The target was peptide-methionine (R)-S-oxide reductase from Pseudomonadota.

Target sequence: MLRQLNLNDEHRNGTFSCAGCEQRLFSSTTKFDSGTGWPSFWQPLDHAVDTLEDRSFGMRRTAVNCSNCGGHLGHVFDDGPRPTGLRYCMNGVAMRFTPQA

Starting binder sequence: GPRLPPPPAGLSLEERVAWYRERLEELKRDPEAFAALSERDLHDFADYAEFFSEREKREFTEVLERMRAALERARAQ

The two are predicted to dock like this:
């Protein structure tokens, strides 16, 4: 449980799923070390997330929500690595990790 | 521009939030010293600020506005 709350240090092969509804969100194959304290991915699984504008703190960010339950997951930025150039900066407490057998 | 140093390695989420809460106090004392923080540094800060109290979130918003105003003044000179 406590390890799932962080997930930044999770390096095993597996799948990151929504903590609220268990929908699969990201494969470990798209995870990368962004140099932040947040687990980061360059691409979600197909249709796993929705995006919307977030104006909190007077900033303009793109919020990322689970497409199934609408739960807030984090934000996506355009400063990520190839091939997508995207950095999905996810809140580890919003996800659970399932290692691949 | 200057970068906010990253939090120490090995911190829990709660400890990282506390670390950024302390950085907020530093920014409040001298927002001009931090006015040139990168957008990435600010976004990282904002991700942790989502766990702040509502009062602290308002303070963070105010500091960001002061930092932006300082940058706009510098560009206008």
């Amino acid at each position: 449980m406590l390890r799932q709350l962080n997930l930044n240090d999770e390096h095993r092969n597996g799948t990151f799923s929504c903590a609220g509804c268990e929908q699969r969100l990201f494969s470990s194959t798209t995870k990368f070390d962004s140099g932040t304290g947040w687990p980061s991915f360059w691409q979600p699984l197909d249709h796993a997330v929705d995006t919307l504008e977030d104006r909190s703190f007077g900033m303009r960010r793109t919020a990322v929500n689970c497409s199934n339950c609408g739960g807030h997951l984090g934000h996506v930025f355009d400063d990520g690595p190839r091939p997508t150039g995207l950095r999905y900066c996810m809140n580890g407490v919003a996800m659970r990790f399932t290692p691949q057998a | 521009g200057p970068r906010l140093p990253p939090p120490p390695a090995g911190l829990s989420l709660e400890e990282r939030v506390a670390w950024y809460r302390e950085r907020l106090e530093e920014l409040k004392r001298d927002p001009e010293a931090f006015a040139a923080l990168s957008e990435r540094d600010l976004h990282d800060f904002a991700d942790y600020a989502e766990f702040f109290s509502e009062r602290e979130k308002r303070e963070f918003t105010e500091v960001l506005e002061r930092m932006r105003a300082a940058l706009e003044r510098a560009r206008a000179q």

All structures and binding effects described here were computed, and none was measured.

## Candidate 1: A49Y and E50F

The predicted effect of A49Y with E50F on affinity was strongly detrimental. In the starting binder, both helix 3 residues lay against target F57, and E50 formed a salt bridge with target R61. The candidate had no reliable docked structure. Losing the charge pair or crowding F57 with two rings could have been responsible.

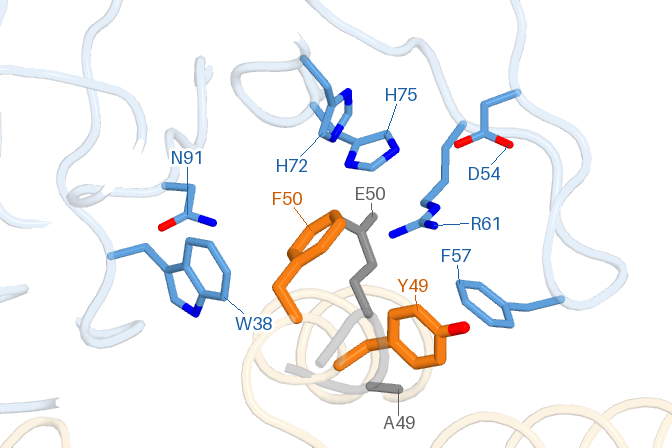
A49Y and E50F near target F57 and R61, with old side chains gray, new ones orange and target residues blue. The close-ups each come from a single predicted structure, whose polar contacts are dashed; the discussion ignores those that don't recur across predictions.

## Candidate 2: H43L and K57R

Here H43L with K57R lowered predicted binding relative to the start. Binder H43 had rested on target M59, R61 and F77, and binder K57, in helix 4, on target F57. The new complex could not be modelled with confidence. Since K57R preserved the charge, the loss of the ring at 43 was a plausible, unproven cause.

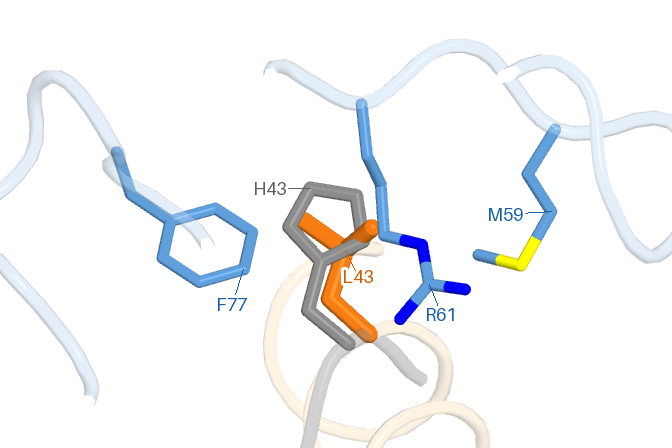
H43L beside target M59, R61 and F77.

## Candidate 3: H43F and F51L

According to the prediction, H43F with F51L made the binder better at holding the target. F43 kept the histidine's three partners, and its nonpolar ring probably suited target M59 and F77 better. L51 only grazed target W38, where F51 had packed, while binder Y48 gained a hydrogen bond to the backbone of target T36. This candidate became the current lead.

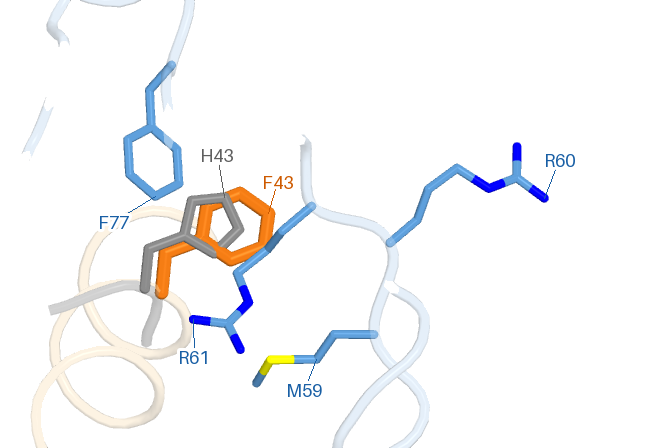
H43F among target M59, R61 and F77.

## Candidate 4: R40A and D44E

What R40A with D44E produced was much weaker predicted binding. In the current lead, R40 of helix 3 hydrogen-bonded to the backbone of target S34 and paired with target D79, while D44 brushed target T36 and R87. Neither replacement held a lasting contact. Alanine could supply neither of arginine's polar interactions, a likely source of the loss.

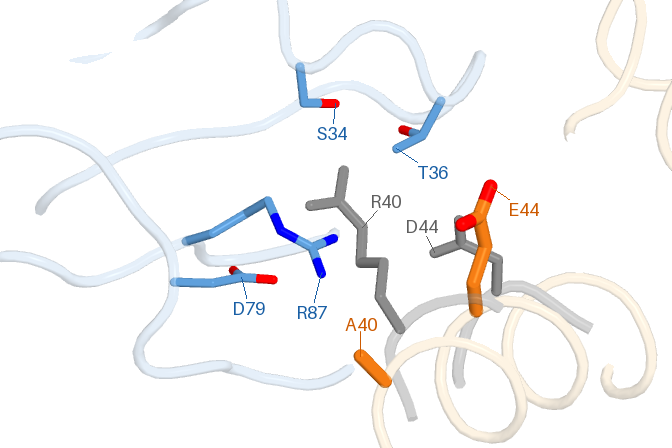
R40A and D44E near target S34, T36, D79 and R87.

## Candidate 5: F43H and Y48H

F43H with Y48H in the binder was expected to lower affinity for the target. The restored H43 packed only against target F77, losing M59 and R61. H48 scarcely reached target T36 and W38, where tyrosine had provided a hydrogen bond and packing. At both sites, the smaller, more polar ring appeared to cover less surface.

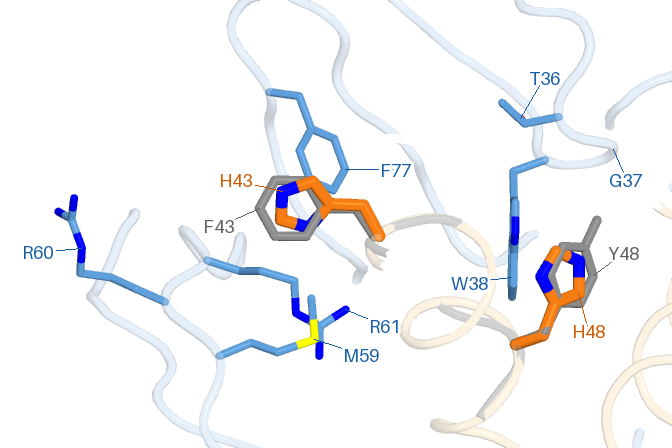
F43H and Y48H with target T36, W38, M59, R61 and F77.

## Candidate 6: F43D and F60I

For F43D with F60I, the computed effect on affinity was severely detrimental. Binder F43 had covered target M59, R61 and F77, and F60 in helix 4 had met target F57. No dependable binding arrangement emerged. Both aromatic rings were gone, and placing a carboxylate against a largely nonpolar patch was probably costly despite the nearby arginine.

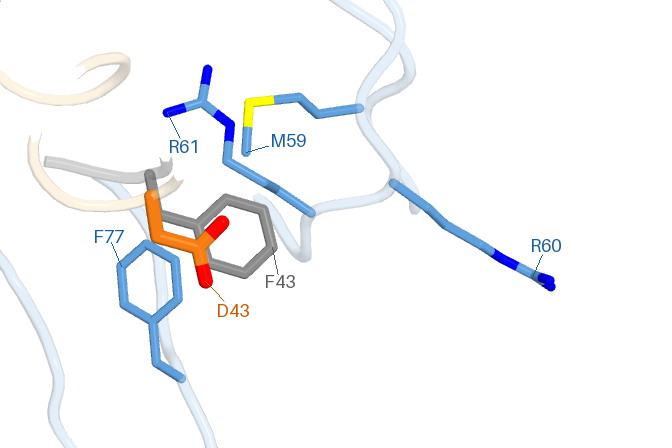
F43D facing target M59, R61 and F77.

## Candidate 7: D47M and L64Y

Here D47M with L64Y raised modelled binding. Binder position 47 gave up its salt bridge with target R61, but methionine kept contact with target W38 and added H75 and C89, suggesting that the site favored a flexible, nonpolar chain. In helix 4, Y64 extended leucine's contact with target M59 to G58. Binder D44 also formed a salt bridge with target R87. Both substitutions entered the current lead.

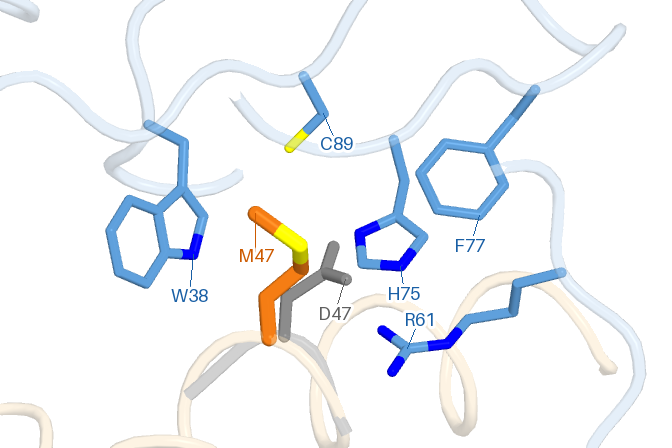
D47M among target W38, R61, H75, F77 and C89.

## Candidate 8: V17H and L42Q

The prediction was that V17H with L42Q made the binder better at gripping the target. In helix 1, H17 reached target L2, whereas the shorter valine had lacked a stable partner. Q42, like the leucine before it, only skimmed target M59. Binder A46 and M47 gained packing against target R61 and F77, respectively, so the benefit may have been partly indirect. The pair was carried forward.

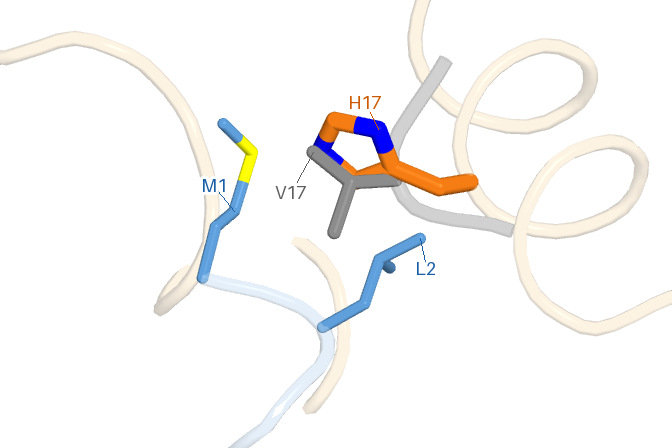
V17H near target M1 and L2.

## Candidate 9: R16T and Y48I

R16T with Y48I produced far weaker binding in the model. Binder R16 and Y48 had hydrogen-bonded to the target backbone at G35 and T36, respectively, and Y48 had also packed against target L5 and W38. The candidate's placement was uncertain. Isoleucine had neither tyrosine's hydroxyl nor its flat face, and threonine lacked arginine's reach, so either change could have loosened the hold on this loop.

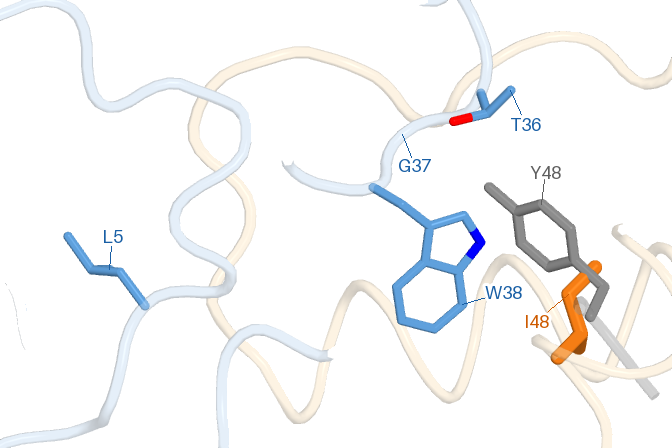
Y48I near target L5, T36, G37 and W38.

## Candidate 10: L13V and M47W

L13V with M47W was expected to lower affinity sharply. In helix 1, V13 retained leucine's contact with target L5 and added L2. W47 kept target W38, H75 and C89 but exchanged F77 for G74, and binder A46 lost target R61. The rigid indole may have displaced helix 3 from a site that methionine could adapt to.

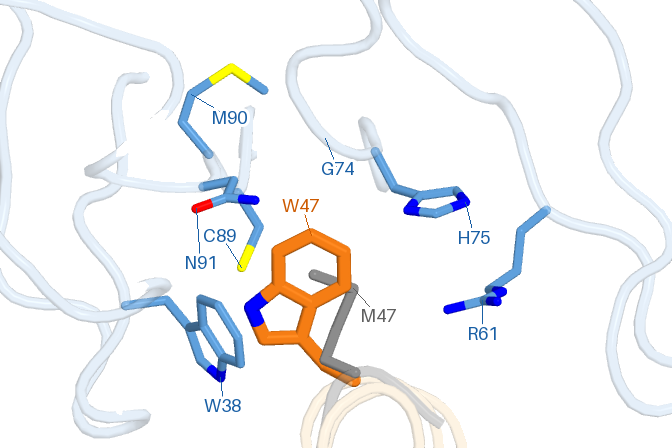
M47W among target W38, G74, H75 and C89.

## Candidate 11: L51A and F60M

The modelled effect of L51A with F60M was highly detrimental to affinity. A51 lost leucine's packing against target M1, Q4 and W38, and binder M60 kept target F57 but lost M59. New contacts elsewhere, including a hydrogen bond from binder E50 to target H75, apparently could not offset the thinner packing at two separate patches.

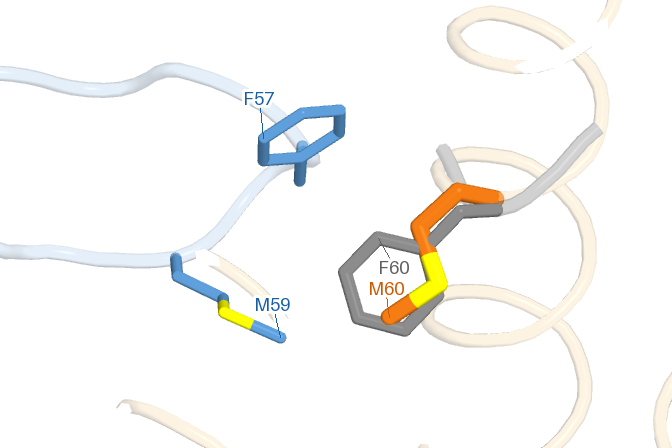
F60M beside target F57 and M59.

## Candidate 12: L13G and R16N

Here L13G with R16N raised computed binding. Both helix 1 positions largely withdrew from the interface: G13 gave up firm packing on target L5, and N16 lost the hydrogen bond to target G35 and only brushed T36. Binder L51 gained target L2, but the contacts did not readily explain the improvement. This became the current lead. The dispensability of R16 suggested that Y48I had been the more damaging substitution in candidate 9.

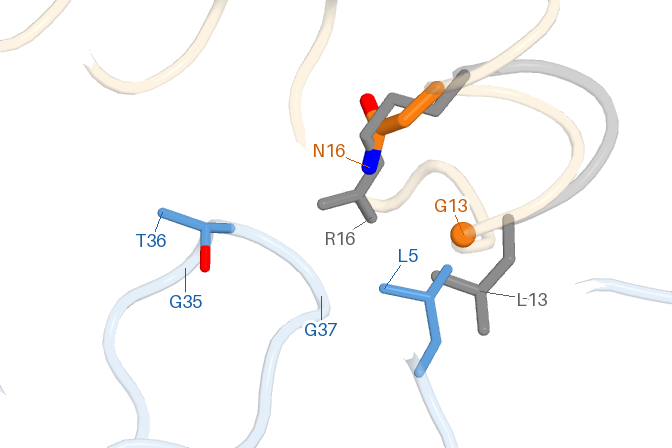
L13G and R16N near target L5, G35 and T36.

## Candidate 13: F60L and T61S

According to the model, F60L with T61S made the binder much worse at holding the target. Both new helix 4 residues still met target F57, but L60 lost M59, just as M60 had. Phenylalanine's broad ring seemed better able to span the two target side chains, although removing threonine's methyl group may also have mattered.

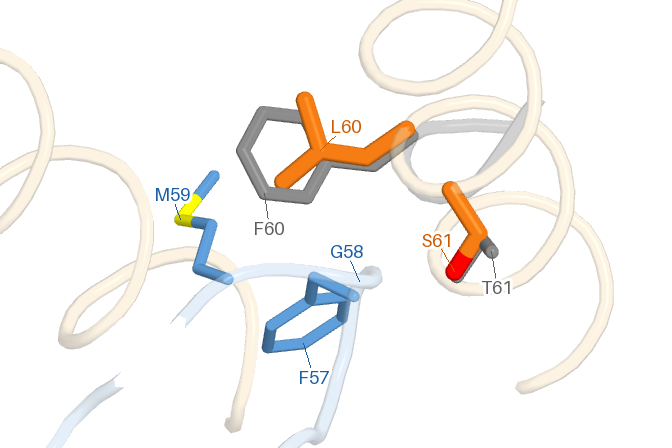
F60L and T61S beside target F57, G58 and M59.

## Candidate 14: M47F and Y48L

What M47F with Y48L yielded was greatly weakened predicted binding. Binder M47 had fitted among target W38, H75, F77 and C89, while Y48 had engaged T36 and W38. No trustworthy complex was obtained. The pair combined two features of earlier setbacks, a rigid ring at 47 and the loss of tyrosine at 48, and their costs could not be separated.

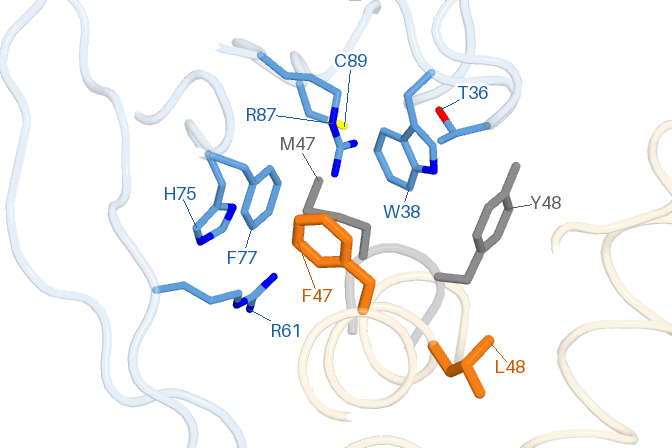
M47F and Y48L laid onto the earlier design's pose, near target T36, W38, H75, F77 and C89.

## Candidate 15: D44N and L51N

D44N with L51N in the binder was expected to reduce affinity substantially. N44 traded the salt bridge with target R87 for hydrogen bonds to target T36 and W38. N51 retained only a glancing contact with W38, where leucine had packed against target L2, Q4 and W38. The added hydrogen bonds apparently did not repay the lost charge pair and nonpolar packing.

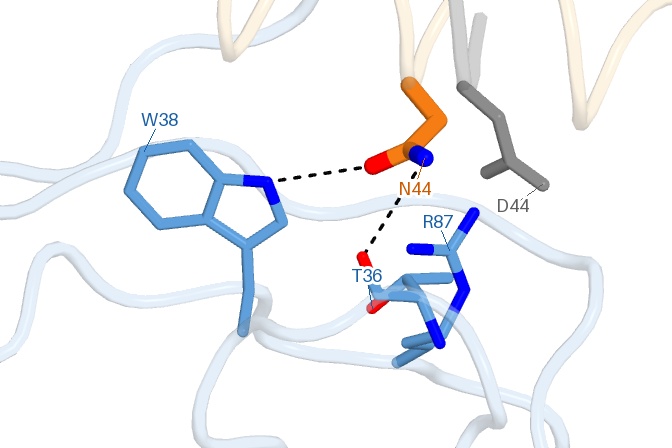
D44N near target T36, W38 and R87.

## Candidate 16: A46F and F60L

The predicted effect of A46F with F60L on affinity was markedly detrimental. Binder A46 had sat against target M59 and R61, and F60 against target F57 and M59. The variant could not be placed reliably. A ring at 46 may have crowded the surface, but F60L had already accompanied a large loss, so the cause remained ambiguous.

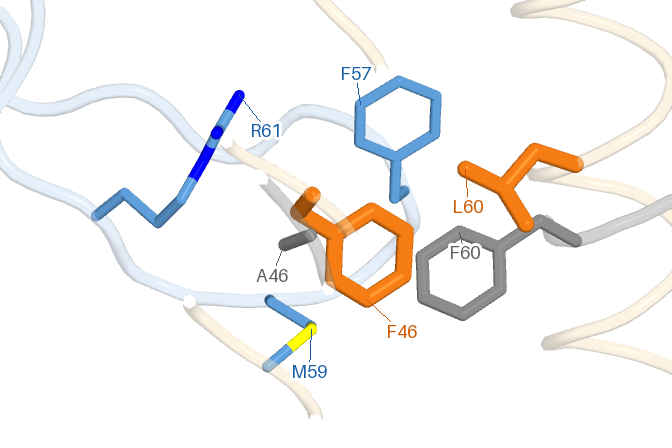
A46F and F60L near target F57, M59 and R61.

## The resulting binder

Candidate 12 was the best overall, with a confidently modelled interface and far better predicted binding than the start. It carried L13G, R16N, V17H, L42Q, H43F, D47M, F51L and L64Y.

Final binder sequence: GPRLPPPPAGLSGEENHAWYRERLEELKRDPEAFAALSERDQFDFAMYAELFSEREKREFTEVYERMRAALERARAQ

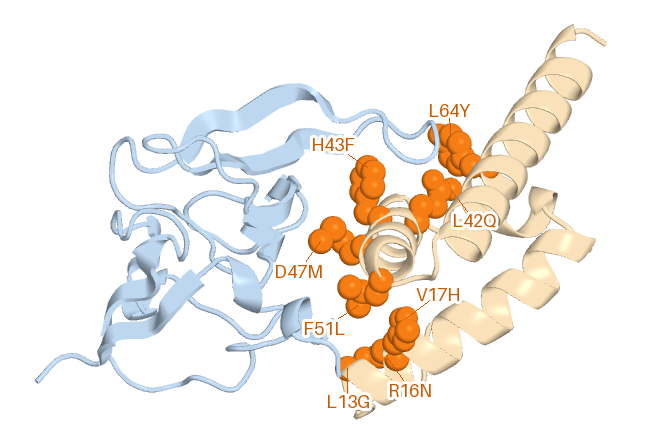
The final complex, with the target pale blue, the binder pale orange and side chains that differ from the start as orange spheres.

Because substitutions came in pairs, individual preferences remained inferences. The predictions favored an interface carried by helices 3 and 4, with binder F43 on target M59, R61 and F77, and binder F60 and Y64 along the target's F57–M59 loop. Around target W38, they favored a flexible methionine at binder position 47, a hydrogen-bonding tyrosine at 48 and a leucine at 51. Binder R40, D44 and E50 supplied complementary charges for target D79, R87 and R61, respectively. Helix 1 could be spare at 13 and 16, with H17 reaching target L2.

The predictions argued against removing those charge pairs, replacing the aromatic residues at binder positions 43, 48 or 60, putting a small or polar residue at 51, and introducing bulky rings at 46, 47 or 49.